The starting design was a 65-residue minibinder set against a DUF4440 domain-containing protein from Lactobacillaceae.

Target: MATKINEEERVASVVRQQVKGMIDGDLNILYKVIAPEATFVHITGTTQSKNEWLKQIKMGRMHYFGSKEKLMQVVVNEDTAQVISRNELDARIYGFRNTWPLQSRTELKKNNNQWQITKSQASMY

Starting design: QDPDDELIAVVELPSGDEVKRYRNPNGTLDVRAKSKSAMLYVYSIAQKNQPKDGDELLAAVRREQ

Predicted starting complex, target first:
């Protein structure tokens, strides 16, 4: 059985893989680390399903150029986890490009010994 | 914002913040804003209107004013 510290590192790795997948445009890794039931809440409060969110990246409506991680706080409780992360994210959204100071509250669930994102809620910090 | 980008247009928001439109050297057009309030304002307009590019986004920004 993995230790609590090992599980925190695994959860942090999944969140970092999401960010890297966004920057690389790697839809395969994004599909893998995001649970089918996942929801994404944007800074406006608008909610998207996994498929809706991935479609925005696939179509180029959301395009990511780089990220600077400013915070990664992980809490693991058995097969669930919560992450508070902050990234300075260089992104173009519908032709609107900025370095976005985004805080994400990410919820994860462990299924078949793999952590997957079940909710991502963004705000600006 | 790359110093080689060409500033094409400036739109002043009701808050006094500026939204700037740039042409990158590769021909791509970007709209940028620096303040948190301007970023949220423009982002909400972008989500509502789902513009195809920076031209449509800036047109939508102007219509909302």
């Amino acid at each position: 059985m993995a230790t609590k510290i090992n599980e925190e590192e695994r959860v942090a790795s999944v969140v970092r893989q999401q960010v890297k997948g966004m920057i690389d445009g790697d839809l395969n890794i994004l599909y893998k680390v995001i649970a089918p039931e996942a929801t994404f809440v944007h800074i406006t409060g608008t909610t998207q399903s996994k498929n809706e969110w991935l479609k925005q990246i696939k179509m180029g409506r959301m395009h990511y150029f780089g990220s600077k991680e400013k915070l990664m706080q992980v809490v693991v409780n058995e097969d669930t986890a919560q992450v508070i992360s902050r990234n300075e994210l260089d992104a173009r959204i519908y032709g609107f490009r900025n370095t976005w100071p985004l805080q994400s509250r990410t919820e994860l669930k462990k299924n078949n010994n793999q952590w997957q994102i079940t909710k991502s809620q963004a705000s600006m910090y | 914002q790359d110093p080689d980008d060409e500033l094409i247009a400036v739109v002043e928001l009701p808050s006094g913040d500026e939204v700037k439109r740039y042409r990158n050297p590769n021909g791509t057009l970007d709209v940028r804003a620096k303040s948190k309030s301007a970023m949220l304002y423009v982002y909400s307009i972008a989500q509502k209107n789902q513009p195809k590019d920076g031209d449509e986004l800036l047109a939508a920004v102007r219509r909302e004013q």

The binder's third strand paired through the Val31 backbone with target Gly95 and Arg97. Its first helix lay across the neighbouring strands, placing Tyr43 among target His42, Ile43, Thr44, Ile93 and Trp100. All structures and outcomes described here were computed rather than measured.

## Mutant 1

P51L replaced a loop proline that rested on target Tyr94. Predicted affinity turned out lower than for the starting design, which remained the incumbent. Leucine only grazed target Arg61 and Tyr94, and binder Gln50 also left Tyr94, suggesting that proline had held the loop in place.

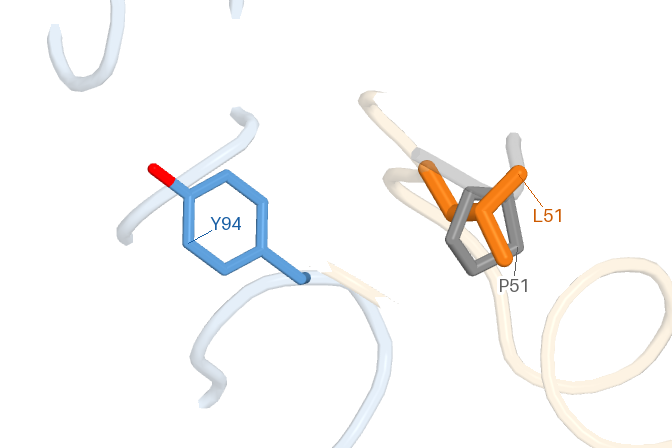
P51L near target Tyr94, with the old side chain gray, the new one orange and target residues blue. In every panel, a dashed line is a polar contact in that particular model; a bond that most other predictions lack is treated as absent in the text.

## Mutant 2

R32E removed an arginine lying against the like-charged target Arg97, and L57F replaced a second-helix leucine touching target Phe96. Modelled target engagement was reduced. Glu32 formed no salt bridge, and Phe57 merely brushed target Tyr94 and Phe96. Lost packing at either position may have been responsible.

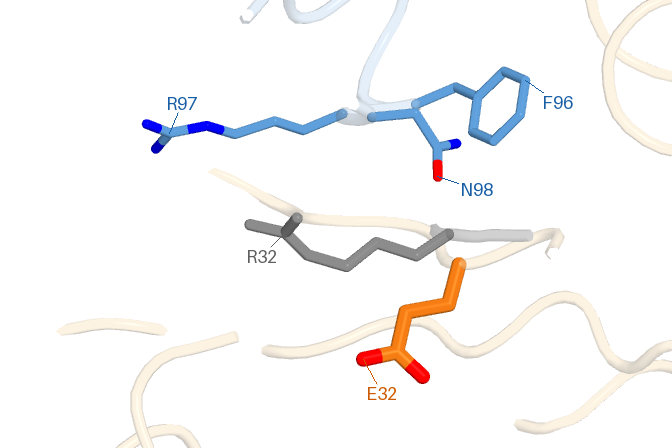
R32E with target Phe96, Arg97 and Asn98.

## Mutant 3

L29K changed a strand leucine that skimmed target Gly95, while A33S changed a loop alanine that touched target Phe96 and hydrogen-bonded through its backbone to Asn98. The predicted consequence for complex formation was a gain, and both were carried forward. Ser33 kept the alanine's contacts and Lys29 made no lasting ones, leaving the gain unexplained.

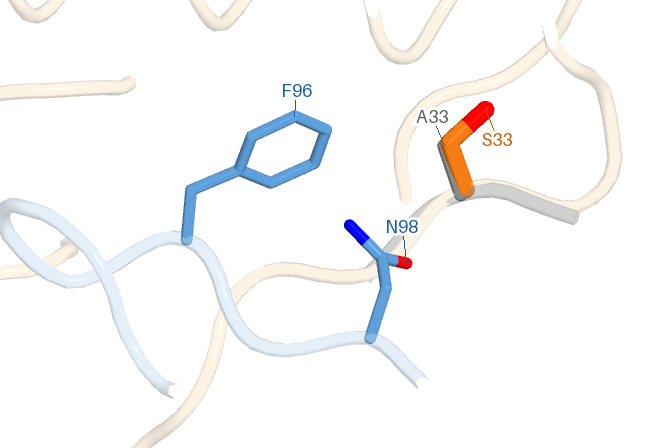
A33S beside target Phe96 and Asn98.

## Mutant 4

D30Y removed a strand aspartate salt-bridged to target Arg92 and Arg97, and P51A removed the proline on target Tyr94. Computed affinity was far lower. Both new residues made only marginal contact. Losing charge complementarity probably compounded the looser loop packing.

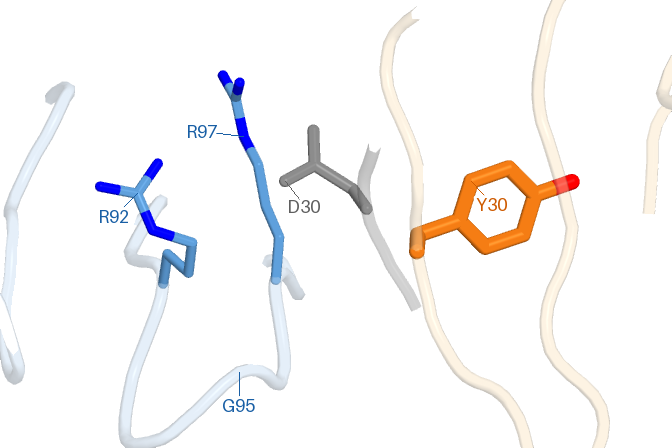
D30Y with target Arg92, Gly95 and Arg97.

## Mutant 5

K36P and A46G altered the first helix, where Lys36 touched target Met124 and hydrogen-bonded to the Tyr125 backbone, and Ala46 met target Tyr94. Predicted engagement was greatly reduced, and the binder could not be placed reliably. Proline lacks a backbone hydrogen-bond donor and glycine adds flexibility, so either may have disturbed the helix.

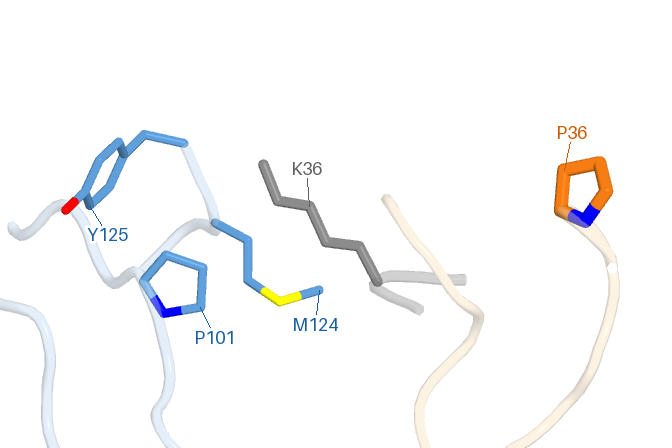
K36P overlaid on the earlier design's pose, near target Pro101, Met124 and Tyr125.

## Mutant 6

S44V changed a helix serine at the fringe of target Thr44, and P51G replaced the proline against target Tyr94. The result was a loss in modelled complex formation. Val44 remained peripheral and Gly51 scarcely reached the tyrosine, making the missing proline the likelier cause.

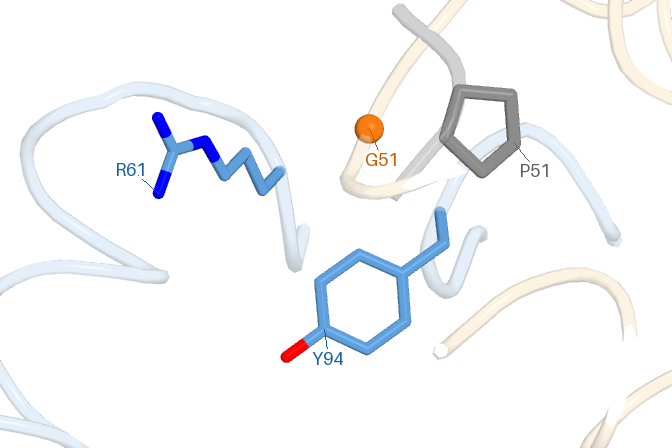
P51G near target Arg61 and Tyr94.

## Mutant 7

S33V replaced the loop serine contacting target Phe96 and Asn98. Predicted affinity fell sharply. Valine still touched Phe96, but its backbone no longer bonded to Asn98, and binder Arg32 came off target Arg97. The branched side chain was probably too bulky for this close approach.

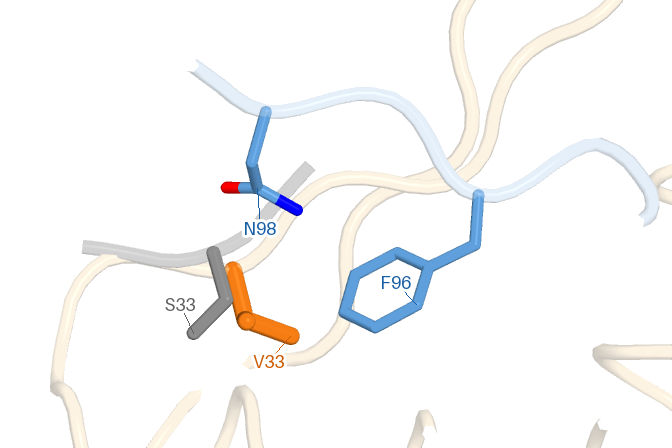
S33V beside target Phe96 and Asn98.

## Mutant 8

L57Y exchanged the second-helix leucine lying on target Phe96. Computed engagement was much reduced, and no dependable binding arrangement emerged. Together with the earlier phenylalanine mutant, this suggested that an aromatic ring fitted poorly here.

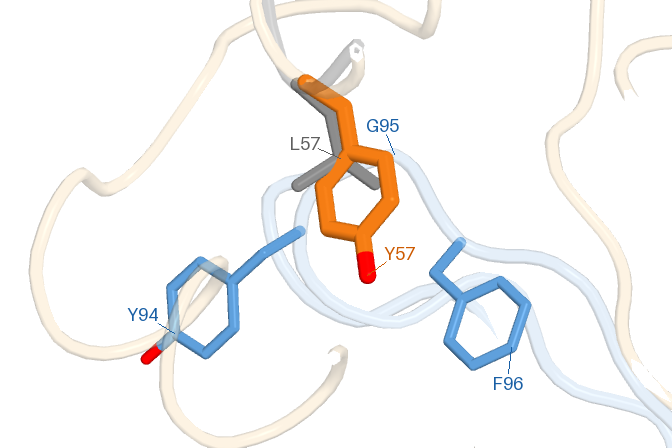
L57Y with target Tyr94, Gly95 and Phe96.

## Mutant 9

S33H enlarged the serine beside target Phe96 and Asn98, while Y43L removed the central tyrosine hydrogen-bonded to target His42. A large loss in complex formation was predicted. His33 lacked the Asn98 bond. Leu43 touched target Ile43, Ile93, Phe96 and Trp100 but gave up His42 and Thr44. Loop crowding and the missing hydroxyl could both have contributed.

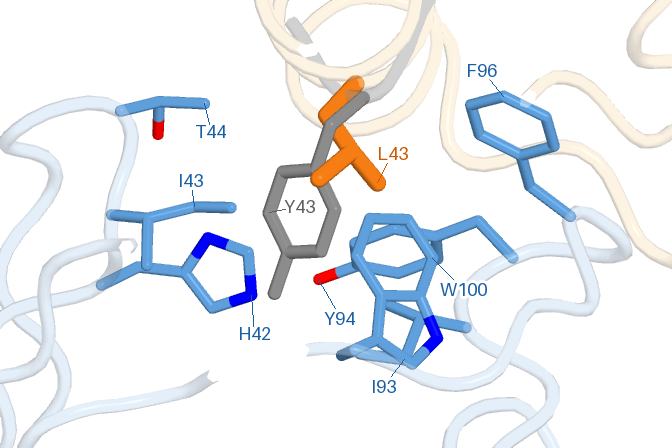
Y43L among target His42, Ile43, Thr44, Ile93, Phe96 and Trp100.

## Mutant 10

V31E changed the strand-pairing valine that lay on target Phe96, and P51F changed the proline on target Tyr94. Modelled affinity turned out lower. Glu31 kept its backbone bond to target Arg97 but lost the one to Gly95, and Phe51 made only glancing contacts. Both the strand and the loop appeared less well seated.

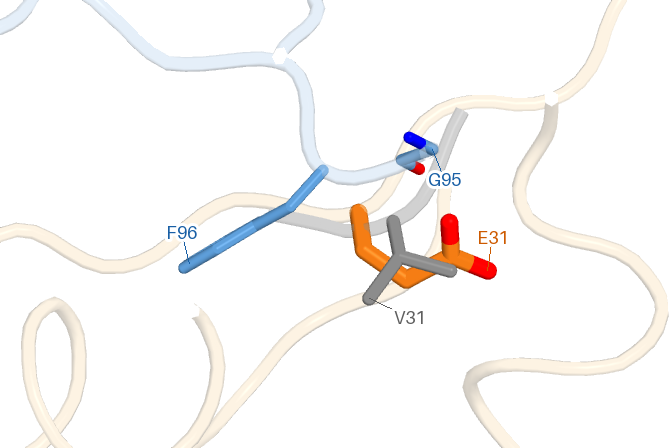
V31E beside target Gly95 and Phe96.

## Mutant 11

M39L replaced a helix methionine spanning target Phe96, Asn98, Trp100 and Met124. Predicted engagement was reduced relative to the incumbent. Leucine retained the aromatic partners but lost Asn98 and Met124, probably because its shape fitted this pocket less well than flexible methionine.

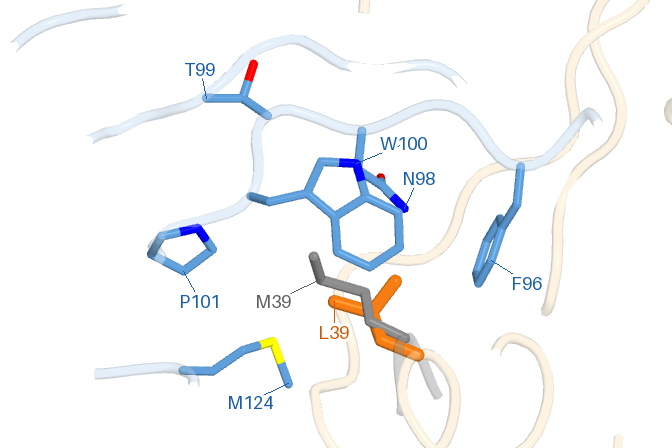
M39L among target Phe96, Asn98, Trp100 and Met124.

## Mutant 12

T28R changed a strand threonine with no persistent target contact, and K36P removed the lysine contacting target Met124 and Tyr125. Computed complex formation suffered a large loss, with no trustworthy placement of the binder. Pro36, shared with mutant 5, was the likely cause, although it was never tested alone.

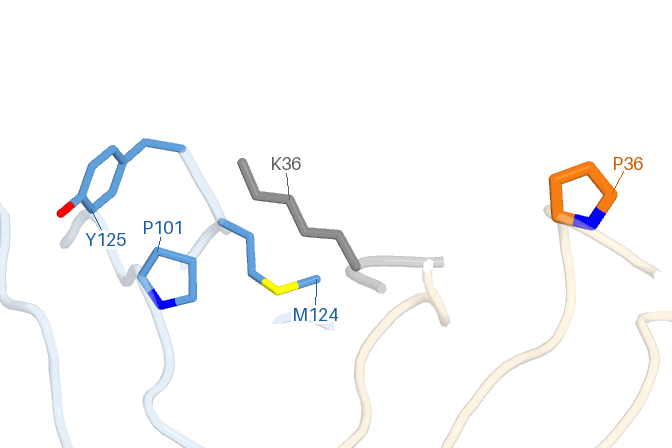
K36P superimposed on the earlier design's pose, with target Pro101, Met124 and Tyr125.

## Mutant 13

Q47I replaced a helix glutamine hydrogen-bonded to target Thr44 and Thr46. Predicted affinity turned out higher, and this mutant became the incumbent. Isoleucine nestled against target His42, Thr46 and Tyr94, while binder Gln50 gained a hydrogen bond to Tyr94. Nonpolar packing against these rings apparently outweighed polar bonds for which water could compete.

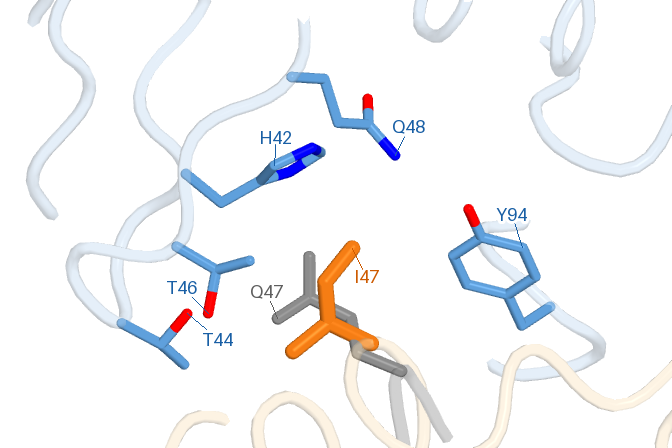
Q47I with target His42, Thr44, Thr46 and Tyr94.

## Mutant 14

S33A reverted the serine beside target Phe96 and Asn98, and M39V shortened the methionine then touching target Asn98, Trp100 and Met124. Modelled engagement was comparable to that of the incumbent, which was retained. Both positions lost Asn98, suggesting that those contacts were dispensable. Val39 touched target Phe96 and Trp100 and, unlike Leu39, kept Met124, perhaps explaining the tolerance.

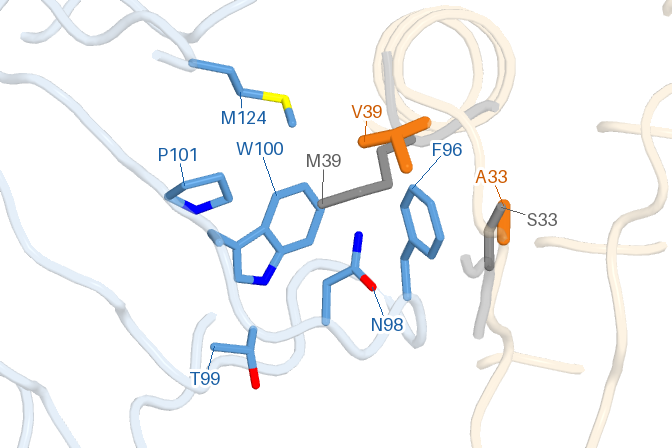
M39V and S33A with target Phe96, Asn98, Trp100 and Met124.

## Mutant 15

Q50D replaced a loop glutamine that lay against and hydrogen-bonded to target Tyr94, with a backbone bond to Arg61. K52D reversed a charge at the edge of that arginine. The predicted consequence for complex formation was a large loss. Both aspartates formed salt bridges with target Arg61, but position 50 lost Tyr94. The bridges may not have repaid that loss and the cost of desolvating two nearby carboxylates.

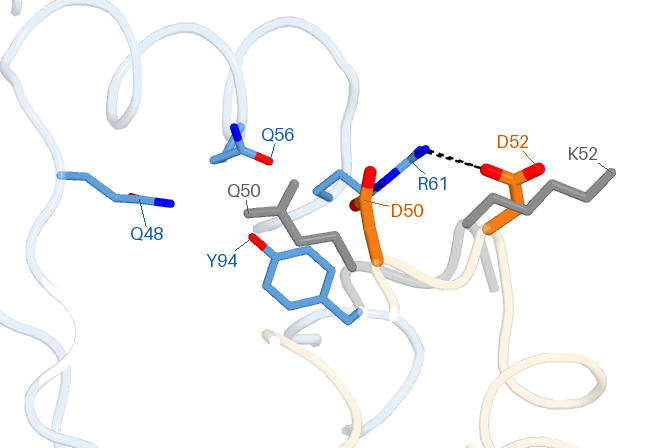
Q50D and K52D near target Arg61 and Tyr94.

## Mutant 16

P51A, this time alone, removed the proline resting on target Tyr94. Computed affinity was lower. Alanine hardly reached the tyrosine, and binder Gln50 lost both its packing and its hydrogen bond there, supporting a role for proline in shaping the loop.

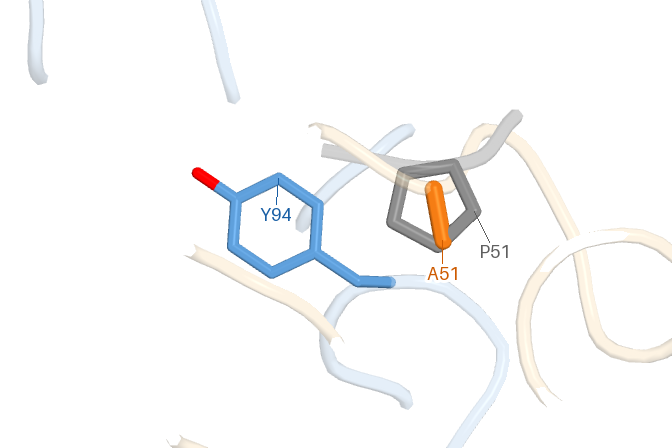
P51A beside target Tyr94.

## Mutant 17

K36Y replaced the lysine bonded to the target Tyr125 backbone, and S44L enlarged the serine grazing target Thr44. Predicted engagement was comparable, and neither was kept. Tyr36 lay on target Met124 and bonded to its backbone, while Leu44 settled on Thr44. Losses elsewhere, including the salt bridge from binder Asp30 to target Arg97, may have offset these additions.

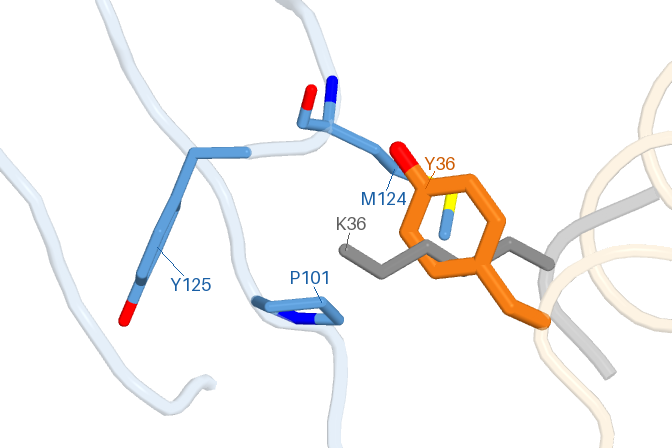
K36Y with target Pro101, Met124 and Tyr125.

## Mutant 18

L40F enlarged a helix leucine on target Ile43 and Thr44, and Q50A trimmed the glutamine bonded to target Tyr94. Modelled complex formation showed a loss. Phe40 traded target Thr44 for Met124, while Ala50 kept the glutamine's contacts except its side-chain hydrogen bond. Either change could have accounted for the decline.

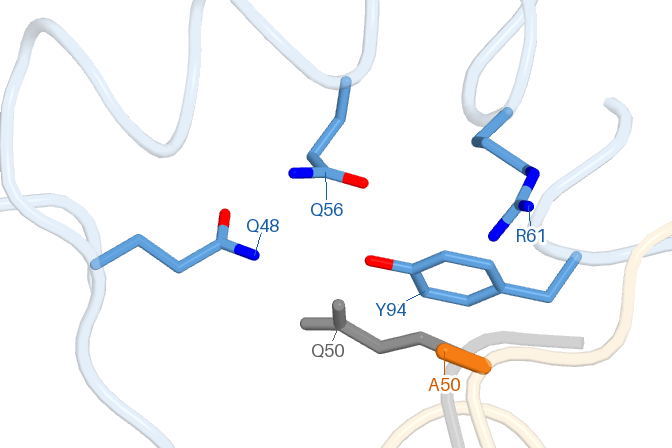
Q50A near target Arg61 and Tyr94.

## Mutant 19

K34T changed a loop lysine without stable target contact, and A46L enlarged the helix alanine on target Tyr94. Predicted affinity turned out higher, and both were retained. Thr34 stayed clear of the interface, whereas Leu46 reached target Ile93, Tyr94 and Phe96. Fuller coverage of this hydrophobic patch was the likely reason, although the substitutions were not separated.

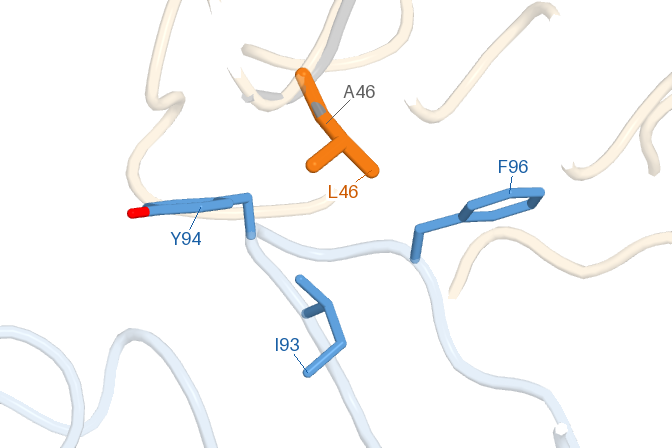
A46L with target Ile93, Tyr94 and Phe96.

## Final design and target preferences

The best design was mutant 19, which carried L29K, A33S, K34T, A46L and Q47I. It had a confidently modelled interface and was predicted to bind far better than the starting design.

Final design: QDPDDELIAVVELPSGDEVKRYRNPNGTKDVRSTSKSAMLYVYSILIKNQPKDGDELLAAVRREQ

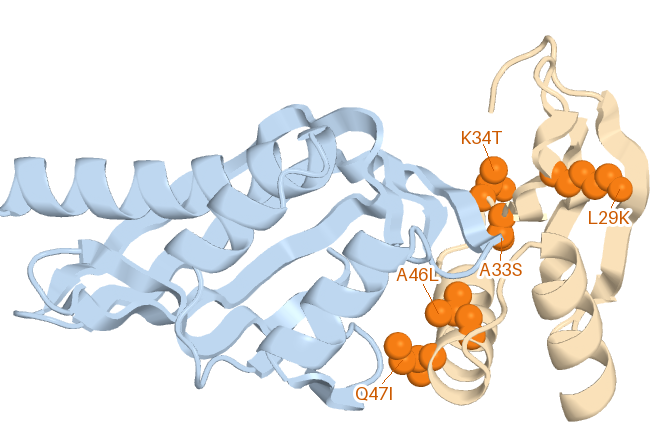
The final complex, with the target pale blue, the binder pale orange and side chains differing from the start as orange spheres.

The predictions favored a binder strand paired with target Gly95 and Arg97 through Val31, with an acidic residue at position 30 facing target Arg92 and Arg97, and a small serine or alanine at 33. On the binder's first helix, they favored methionine at 39, with valine apparently tolerated, and tyrosine at 43 for both packing and a hydrogen bond to target His42. Larger aliphatic residues at 46 and 47 suited the surface formed by target His42, Ile93, Tyr94 and Phe96. Binder Leu40 covered target Ile43, Val42 and Leu57 met target Phe96, and Gln50 and Pro51 held the loop against target Tyr94.

The predictions disfavored bulk at binder position 33, leucine at 39, aromatic rings at 57 and replacement of Pro51. On the evidence of paired substitutions only, they also argued against proline at 36, removing Asp30 or Tyr43, and exchanging the loop's contact with target Tyr94 for salt bridges to Arg61.